A lysine stands out from one helix of the target, a ketosteroid isomerase-like protein, offering a binder both a charged tip and a hydrocarbon stem. A 93-residue minibinder lies across this helix and the neighbouring loops. All structures and effects on binding described here come from computation, not measurement.

Target sequence: MEGGDTDVVDRFFAALEAGDFAGVEALYHPEAVMWLNDGTERDVAGTLTVLKGLHAVVDGLRYEVARRHVVDGGVVQQHALCGRLPDGTEVRMPAAMYLEIADGRVRRIEEYLDSAHAAPIRAARGA

Starting binder: SNNFSPEEKERLREYLEKAAELIDKVDSVESVKEAIEKLNKLIEELGGEQAPPLKVIVFALMKYLSRGGSKEGLKKAIELIKELIEEYKNELQ

Modelled complex:
Amino acid sequence: MEGGDTDVVDRFFAALEAGDFAGVEALYHPEAVMWLNDGTERDVAGTLTVLKGLHAVVDGLRYEVARRHVVDGGVVQQHALCGRLPDGTEVRMPAAMYLEIADGRVRRIEEYLDSAHAAPIRAARGA
Amino acid sequence: SNNFSPEEKERLREYLEKAAELIDKVDSVESVKEAIEKLNKLIEELGGEQAPPLKVIVFALMKYLSRGGSKEGLKKAIELIKELIEEYKNELQ
């Protein structure tokens, strides 16, 4: 499972960076829940809207992974969401994420971030 | 999140409809620039916490312009924007 879970996560972020939302959707479990540390939860449809907004707003969207650990149930990853806004503002949003992997798909994400770092892209994140 | 009153949701829906009409008229770099100007006016009218969906649309159009304004890029930007507008409207239900 360790190599398989890492492969799922690699494919998930690669699709996201490429703007391949059909590929991202295919990597979600249909009943997946995405939780943010402000207590909000979104289903797959709601999360895809957020991800589309992020990709629409941020040029050169990429995830720079600092650490990744295989754990029971999936993957814990520390990364920074990076890119630029159209006005030239640099975006760098550090985050920690638990991704629960079931049946080769993401079944749950728990994301921890500082809202101050999210401010430049708040419009796309709905917060 | 979605803590808007029914009146605020209806107002945002109306402004998303106005944005959709503006996007329907976009077919060139010039009309993208015109759409941005009109969208920024709508953003000022909405203000505050209701404006983020329209700001996303403006950023998407600005990103298209920053990439040189190709016809292929315009089609992709418009397609994504139309999808986002409908999804934002559905979230208000």
């Amino acid at each position: 499972m360790e190599g398989g879970d890492t492969d799922v996560v690699d494919r998930f972020f690669a699709a996201l960076e490429a703007g391949d939302f059909a590929g991202v959707e295919a990597l979600y479990h249909p009943e997946a829940v995405m939780w943010l540390n402000d207590g909000t939860e979104r289903d797959v449809a709601g999360t895809l809207t957020v991800l589309k907004g992020l990709h629409a707003v941020v040029d050169g969207l990429r995830y720079e992974v600092a650490r990744r650990h295989v754990v029971d149930g999936g993957v814990v990853q520390q990364h920074a969401l990076c890119g630029r806004l159209p006005d030239g503002t640099e975006v760098r949003m550090p985050a920690a994420m638990y991704l629960e992997i079931a049946d080769g798909r993401v079944r749950r994400i728990e994301e921890y971030l500082d809202s101050a770092h999210a401010a430049p892209i708040r419009a796309a994140r709905g917060a | 999140s979605n803590n808007f009153s029914p009146e605020e949701k209806e107002r945002l829906r109306e402004y998303l409809e106005k944005a959709a009409e503006l996007i329907d008229k976009v077919d060139s770099v010039e009309s993208v620039k015109e759409a941005i100007e009109k969208l920024n006016k709508l953003i000022e009218e909405l203000g505050g916490e209701q404006a983020p969906p329209l700001k996303v649309i403006v950023f998407a159009l600005m990103k298209y312009l920053s990439r040189g304004g190709s016809k292929e890029g315009l089609k992709k930007a418009i397609e994504l924007i139309k999808e986002l507008i409908e999804e934002y409207k559905n979230e208000l239900q």

The lysine is target K52. From binder helix 4, E83 and E87 form salt bridges with it, L80 and L84 lie against it, and Y88 rests on nearby target T49. Binder helix 3 covers target A56 and V57, reaching target A123 at one end and target loop residues D59 and P86 at the other. Each mutant is made from, and compared with, the template, meaning the best binder so far.

## Mutant 1: position 67

With R to K at position 67, in helix 3, predicted affinity falls. Both side chains form a salt bridge with target D59, so the contacts do not explain the loss, although arginine's broader charged group may fit better. The template keeps R67.

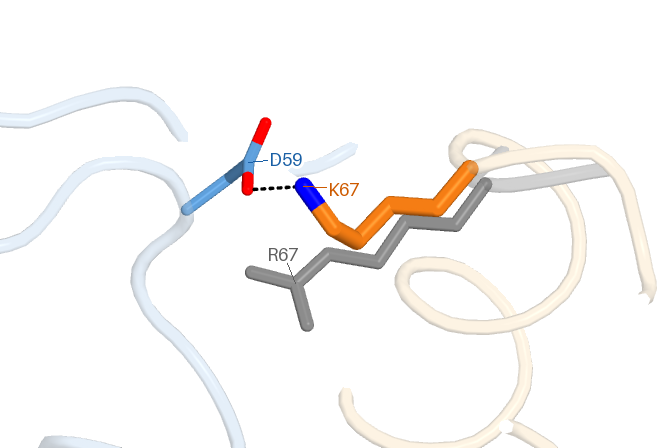
R to K at position 67 beside target D59, with the old side chain gray, the new one orange and target residues blue. Only one of the repeated predictions is pictured each time, with dashes for its possible hydrogen bonds; the text follows the consensus of the predictions, so the two can differ.

## Mutant 2: position 59

Changing F to L at position 59, in helix 3, lowers predicted affinity. The phenylalanine lies against target V57, while the leucine also reaches target P86, A124 and R125. Binder V56 trades target A123 and A124 for R125, and binder P52 loses target A123. The leucine's wider reach brings no net benefit in this template, which stays as it is.

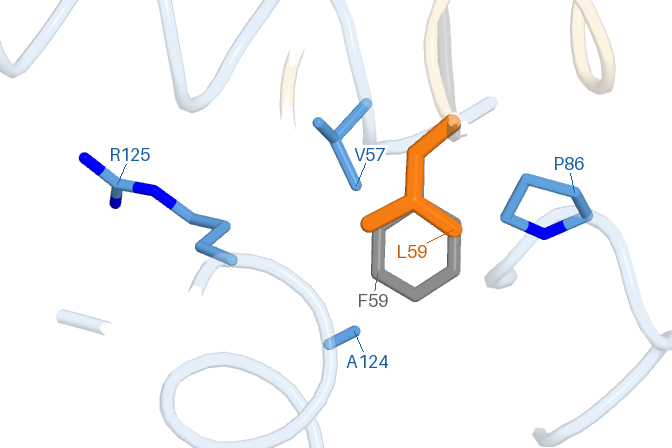
F to L at position 59, with target V57, P86, A124 and R125.

## Mutant 3: positions 55 and 87

K to R at position 55 accompanies E to D at position 87, and predicted affinity rises. In helix 3, the lysine only grazes target A123, whereas the arginine rests on target G126. In helix 4, the shorter acid keeps the hydrogen bond to target T49 and the salt bridge with target K52. Binder F59 gains target A124, while binder P52 and V56 shift contacts as in mutant 2. Either change could account for the gain, and both enter the template.

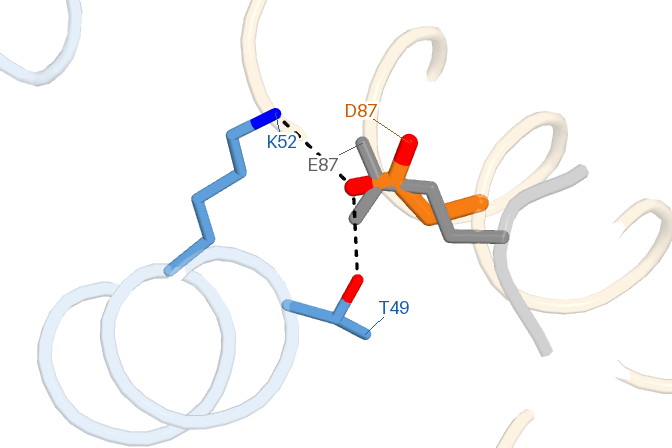
E to D at position 87, with target T49 and K52.

## Mutant 4: positions 87 and 88

Predicted affinity is far lower with D to H at position 87 and Y to Q at position 88. Both original residues touch target T49, and the aspartate also pairs with target K52. The mutant cannot be placed reliably on the target. Losing an acid and an aromatic ring together may loosen this end of helix 4.

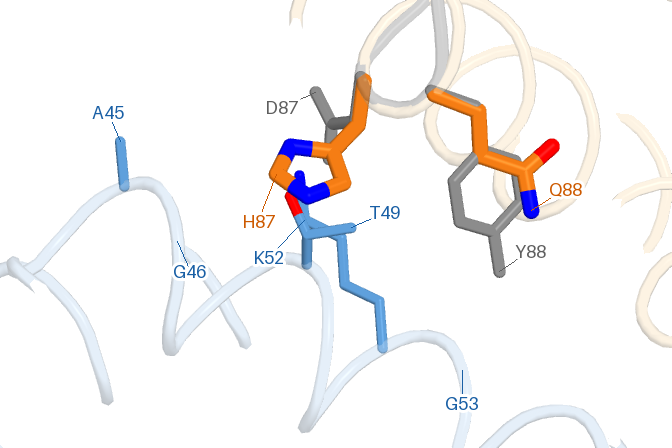
D to H at position 87 and Y to Q at position 88, overlaid on the template's pose near target T49 and K52.

## Mutant 5: positions 55 and 66

Pairing R to N at position 55 with S to V at position 66, both in helix 3, lowers predicted affinity. The arginine's packing on target G126 gives way to glancing contacts, and position 66 remains peripheral, brushing target P86 instead of D59. Binder K63 gains a hydrogen bond to the backbone of target A56, but binder V56 loses target V57. Poorer packing may outweigh the added bond.

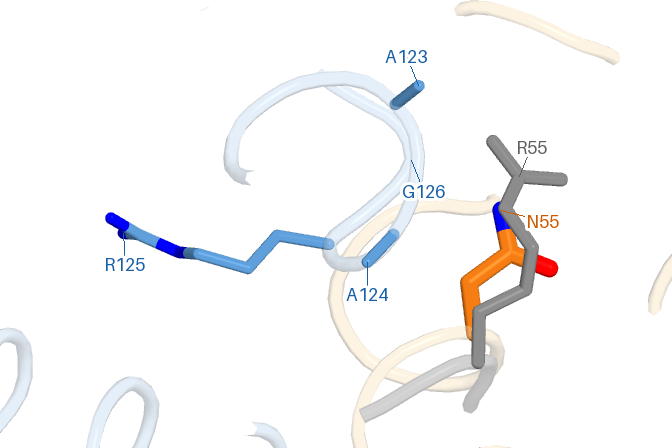
R to N at position 55, with target A123 through G126.

## Mutant 6: positions 55 and 91

With R to H at position 55 and E to N at position 91, predicted affinity falls steeply. The binder shifts, and the histidine hydrogen-bonds to target D114 in place of the arginine's contact with target G126. Binder V56 loses target V57 and R125, and binder F59 loses target P86, which plausibly explains the cost. Position 91, in helix 4, gives up only faint contacts with target G46 and T49.

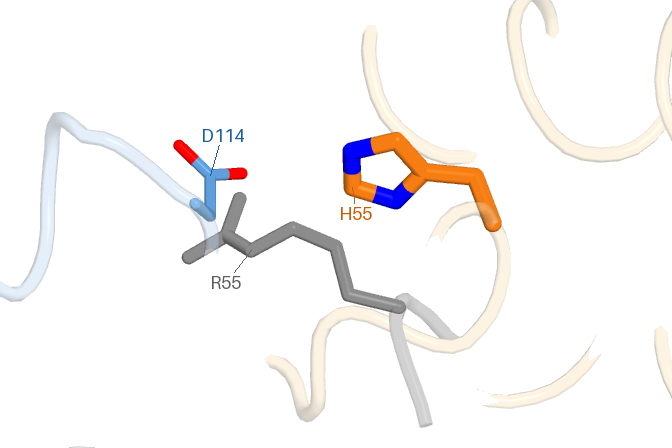
R to H at position 55 near target D114, with the template overlaid on the mutant's pose.

## Mutant 7: position 84

L to K at position 84 gives a much lower predicted affinity. The leucine sits against target K52 and G53, where glycine's lack of a side chain lets helix 4 approach closely. No dependable pose emerges for the mutant, but a lysine here would probably bury a positive charge beside the target's own.

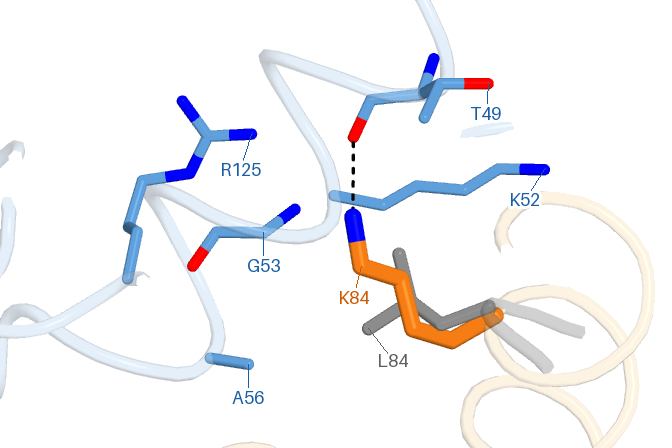
L to K at position 84, with target T49, K52, G53 and A56.

## Mutant 8: position 56

Predicted affinity falls sharply on changing V to W at position 56. The valine, in helix 3, fits against target V57 and R125. How the mutant would sit is uncertain, though the much larger indole ring probably lacks room between the two proteins.

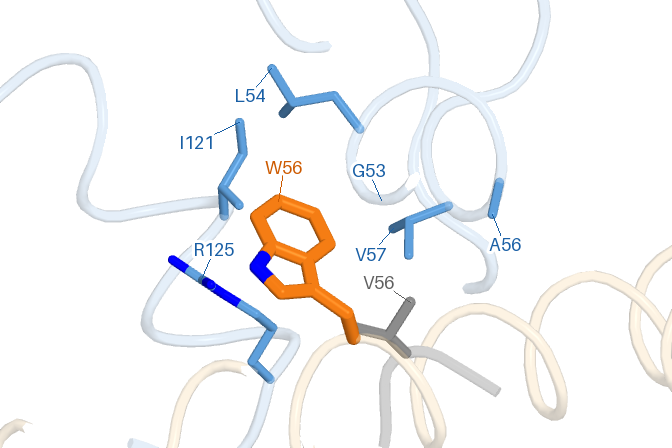
V to W at position 56, with target G53, V57, I121 and R125.

## Mutant 9: position 55

For R to Y at position 55, predicted affinity is much lower. The arginine lies on target G126, while the mutant has no trustworthy placement from which to read contacts. A rigid, neutral ring may be unable to follow this loop as a flexible, charged chain does.

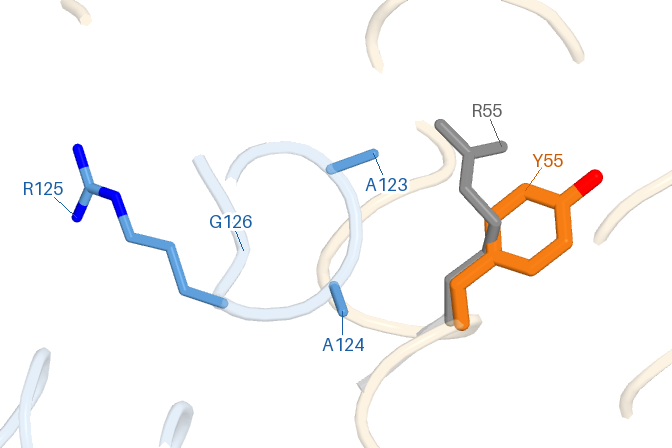
R to Y at position 55, with target A123 through G126.

## Mutant 10: positions 56 and 83

V to K at position 56 comes with E to D at position 83, and predicted affinity falls heavily. The lysine retains the valine's contacts with target V57 and R125, but brings positive charge beside a nonpolar residue and an arginine. In helix 4, the shortened acid loses its salt bridge and scarcely reaches target K52. Either effect could be responsible.

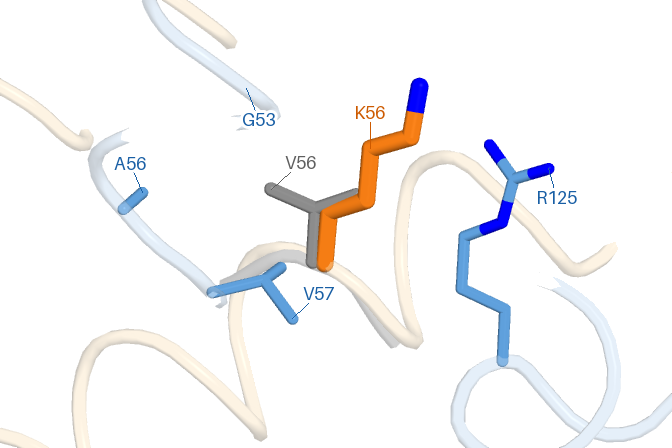
V to K at position 56, with target G53, A56, V57 and R125.

## Mutant 11: positions 80 and 84

Combining L to F at position 80 with L to T at position 84 greatly lowers predicted affinity. The two leucines together cover target F21, K52, G53 and A56. The mutant's pose is unresolved, but a bulkier ring and a smaller, polar side chain may match this surface poorly.

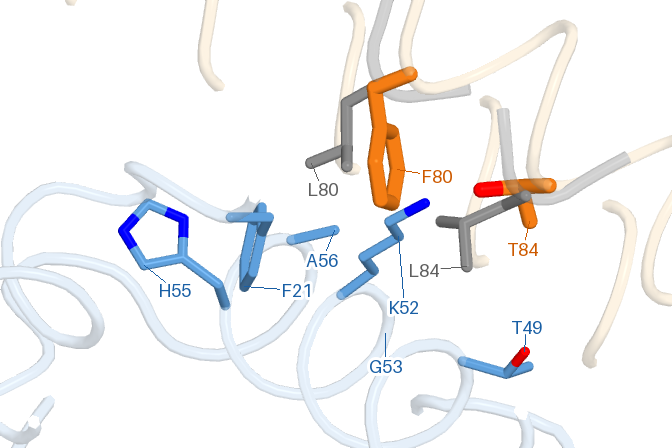
L to F at position 80 and L to T at position 84, with target F21, K52, G53 and A56.

## Mutant 12: position 63

After K to R at position 63, in helix 3, predicted affinity is far lower. The lysine hydrogen-bonds to the backbone of target H55 and lies along target A56 and D59. The arginine gains a salt bridge with target D59 but gives up the other two residues, and binder V56 loses target V57. Lysine's compact tip seems to suit the backbone near the end of the target helix, a fit that the new charge pair does not replace.

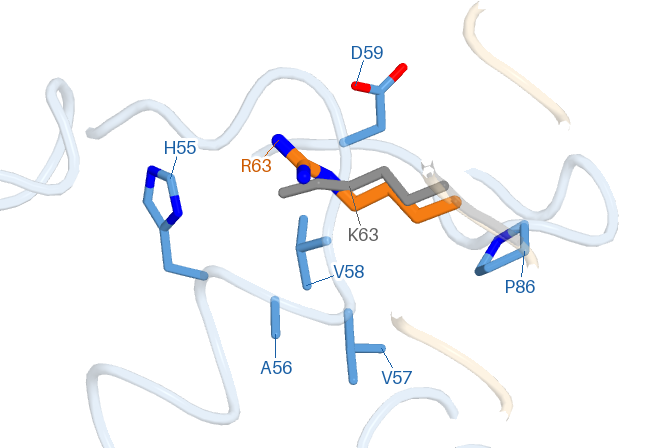
K to R at position 63, with target H55 through D59 and P86.

## Mutant 13: positions 67 and 87

R to Q at position 67 and D to A at position 87 bring a large fall in predicted affinity. The salt bridge with target D59 becomes a hydrogen bond. The alanine still touches target T49, but neither hydrogen-bonds to it nor pairs with target K52. Binder R55 gains a hydrogen bond to the backbone of target G126, apparently too little to offset the lost charge pairing.

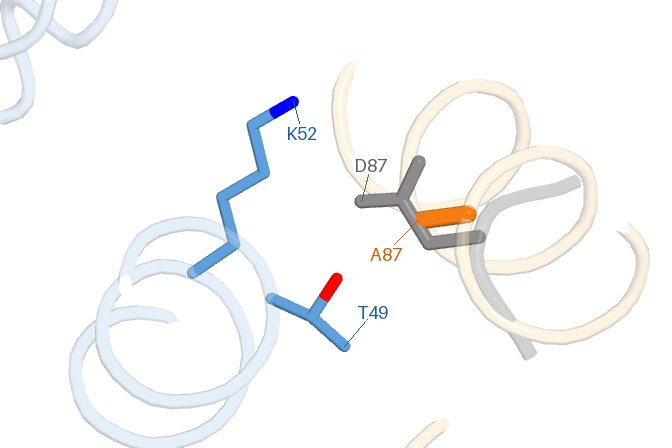
D to A at position 87, with target T49 and K52.

## Mutant 14: positions 56 and 87

Predicted affinity is much lower with V to L at position 56 and D to Y at position 87. The valine meets target V57 and R125, and the aspartate meets target T49 and K52. Both replacements add bulk and one removes a charge, but without a credible model of the complex the cause stays open.

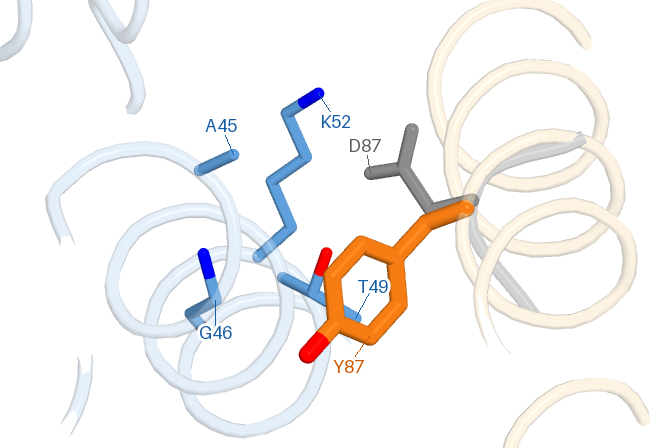
D to Y at position 87, overlaid on the template's pose near target G46, T49 and K52.

## Mutant 15: positions 67 and 80

When R to K at position 67 joins L to K at position 80, predicted affinity falls sharply. The salt bridge with target D59 survives, but position 80 lets go of target F21, K52 and A56. Binder A60 also loses target A56, and binder E91 replaces binder D87 in hydrogen-bonding to target T49. The change at position 67 costs less by itself in mutant 1, which suggests a role for the lost leucine, although the templates differ.

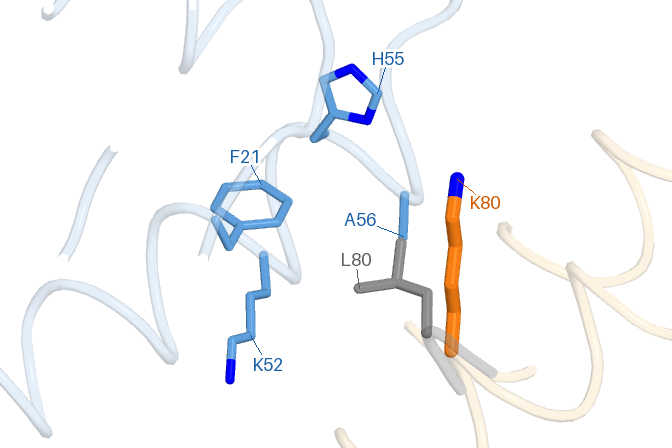
L to K at position 80, with target F21, K52, H55 and A56.

## Mutant 16: positions 52 and 84

With P to N at position 52 and L to I at position 84, predicted affinity is far lower. The proline, in helix 3, rests on target G126 and A127, and the leucine on target K52 and G53. The mutant finds no convincing position on the target. Isoleucine's branching near the backbone may spoil the fit, but the two changes cannot be separated.

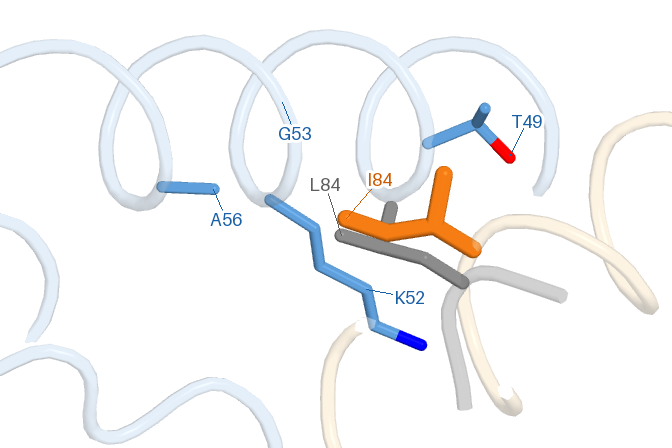
L to I at position 84, with target T49, K52, G53 and A56.

## Mutant 17: position 59

Changing F to L at position 59 raises predicted affinity. The leucine keeps target V57 and P86 but releases target A124. Binder V56 moves from target R125 to A123 and A124, and binder P52 regains target A123. The same change is unfavourable in mutant 2, whose template lacks binder R55 and D87, so its effect appears to depend on the surrounding sequence. The template now takes L59.

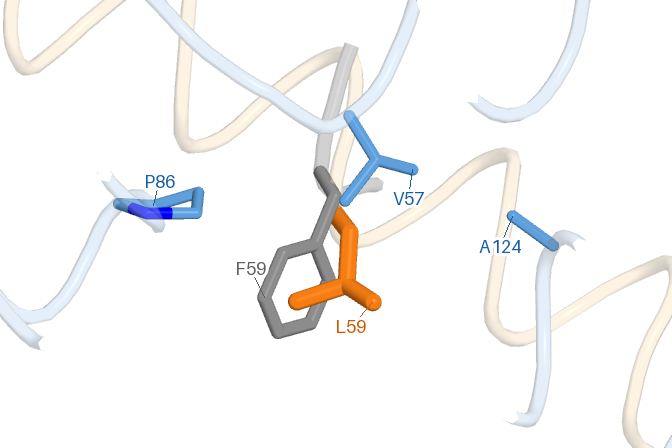
F to L at position 59, with target V57, P86 and A124.

## Mutant 18: positions 52 and 53

Predicted affinity is higher with P to S at position 52 and P to N at position 53, both in helix 3. The first proline touches target A123, and the second has no lasting contact. Both replacements hydrogen-bond to target R125, with the serine also engaging its backbone. Binder R55 settles against target R125 and G126, and binder V56 leaves target A123 and A124 for R125. This polar network probably outweighs the loss of binder K63's hydrogen bond to the backbone of target V58. Both changes are carried forward, with their separate contributions unknown.

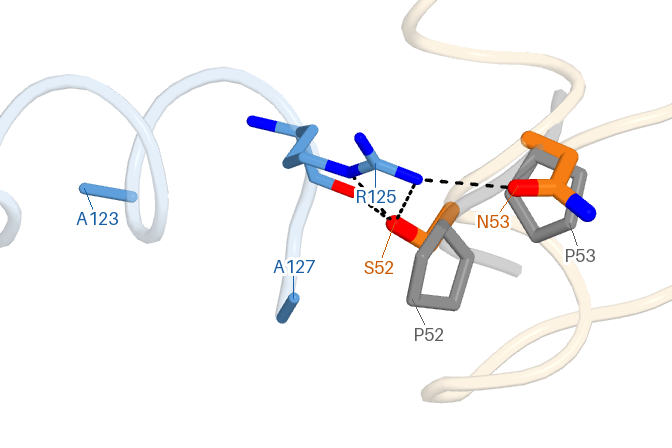
P to S at position 52 and P to N at position 53, with target A123, R125 and A127.

## Mutant 19: positions 59 and 84

L to N at position 59 together with L to A at position 84 makes predicted affinity fall steeply. The first leucine covers target V57, P86, A124 and R125, and the second covers target K52 and G53. The mutant's placement is unreliable, but a polar amide and a lone methyl group would be expected to thin the nonpolar packing of both helices. Neither change is kept.

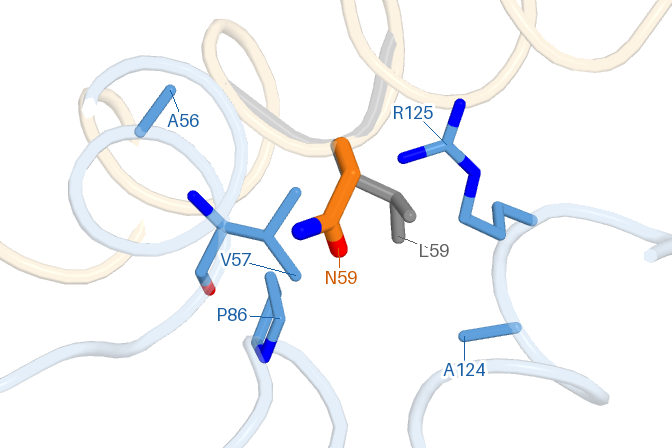
L to N at position 59, overlaid on the template's pose near target V57, P86, A124 and R125.

## The resulting binder

The best design is mutant 18, whose predicted affinity is far higher than that of the starting binder and whose interface is modelled with confidence. It differs from the start by S52, N53, R55, L59 and D87.

Final binder: SNNFSPEEKERLREYLEKAAELIDKVDSVESVKEAIEKLNKLIEELGGEQASNLRVIVLALMKYLSRGGSKEGLKKAIELIKELIEDYKNELQ

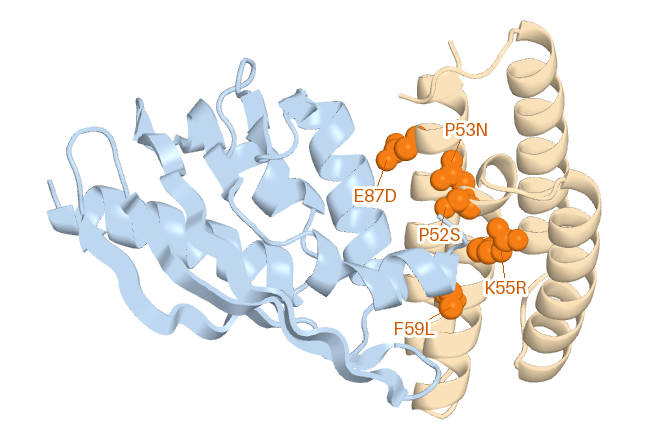
The whole final complex, with the target pale blue, the binder pale orange and side chains that differ from the start as orange spheres.

## What the target asks of a binder

The predictions favour a nonpolar centre of closely matched size. Binder L80 and L84 cover the surface around target K52, G53 and A56, while binder V56 and L59 meet target V57. Leucine is preferred to phenylalanine at position 59 only in the template carrying R55 and D87.

Around this centre, they favour specific polar partners. Binder K63 suits the backbone of target H55, binder R67 pairs with target D59, and binder R55 lies along target R125 and G126. Small hydrogen-bonding side chains at binder positions 52 and 53 engage target R125, and the binder acids E83 and D87 flank target K52, although the evidence for these four positions comes only from paired changes.

The changes to avoid are those that put charge, polarity or much extra bulk into the centre, place a ring at position 55, or remove the surrounding salt bridges. Preserving charge is no guarantee either: predicted affinity is higher with lysine at position 63 and arginine at position 67 than when either is exchanged for the other basic residue.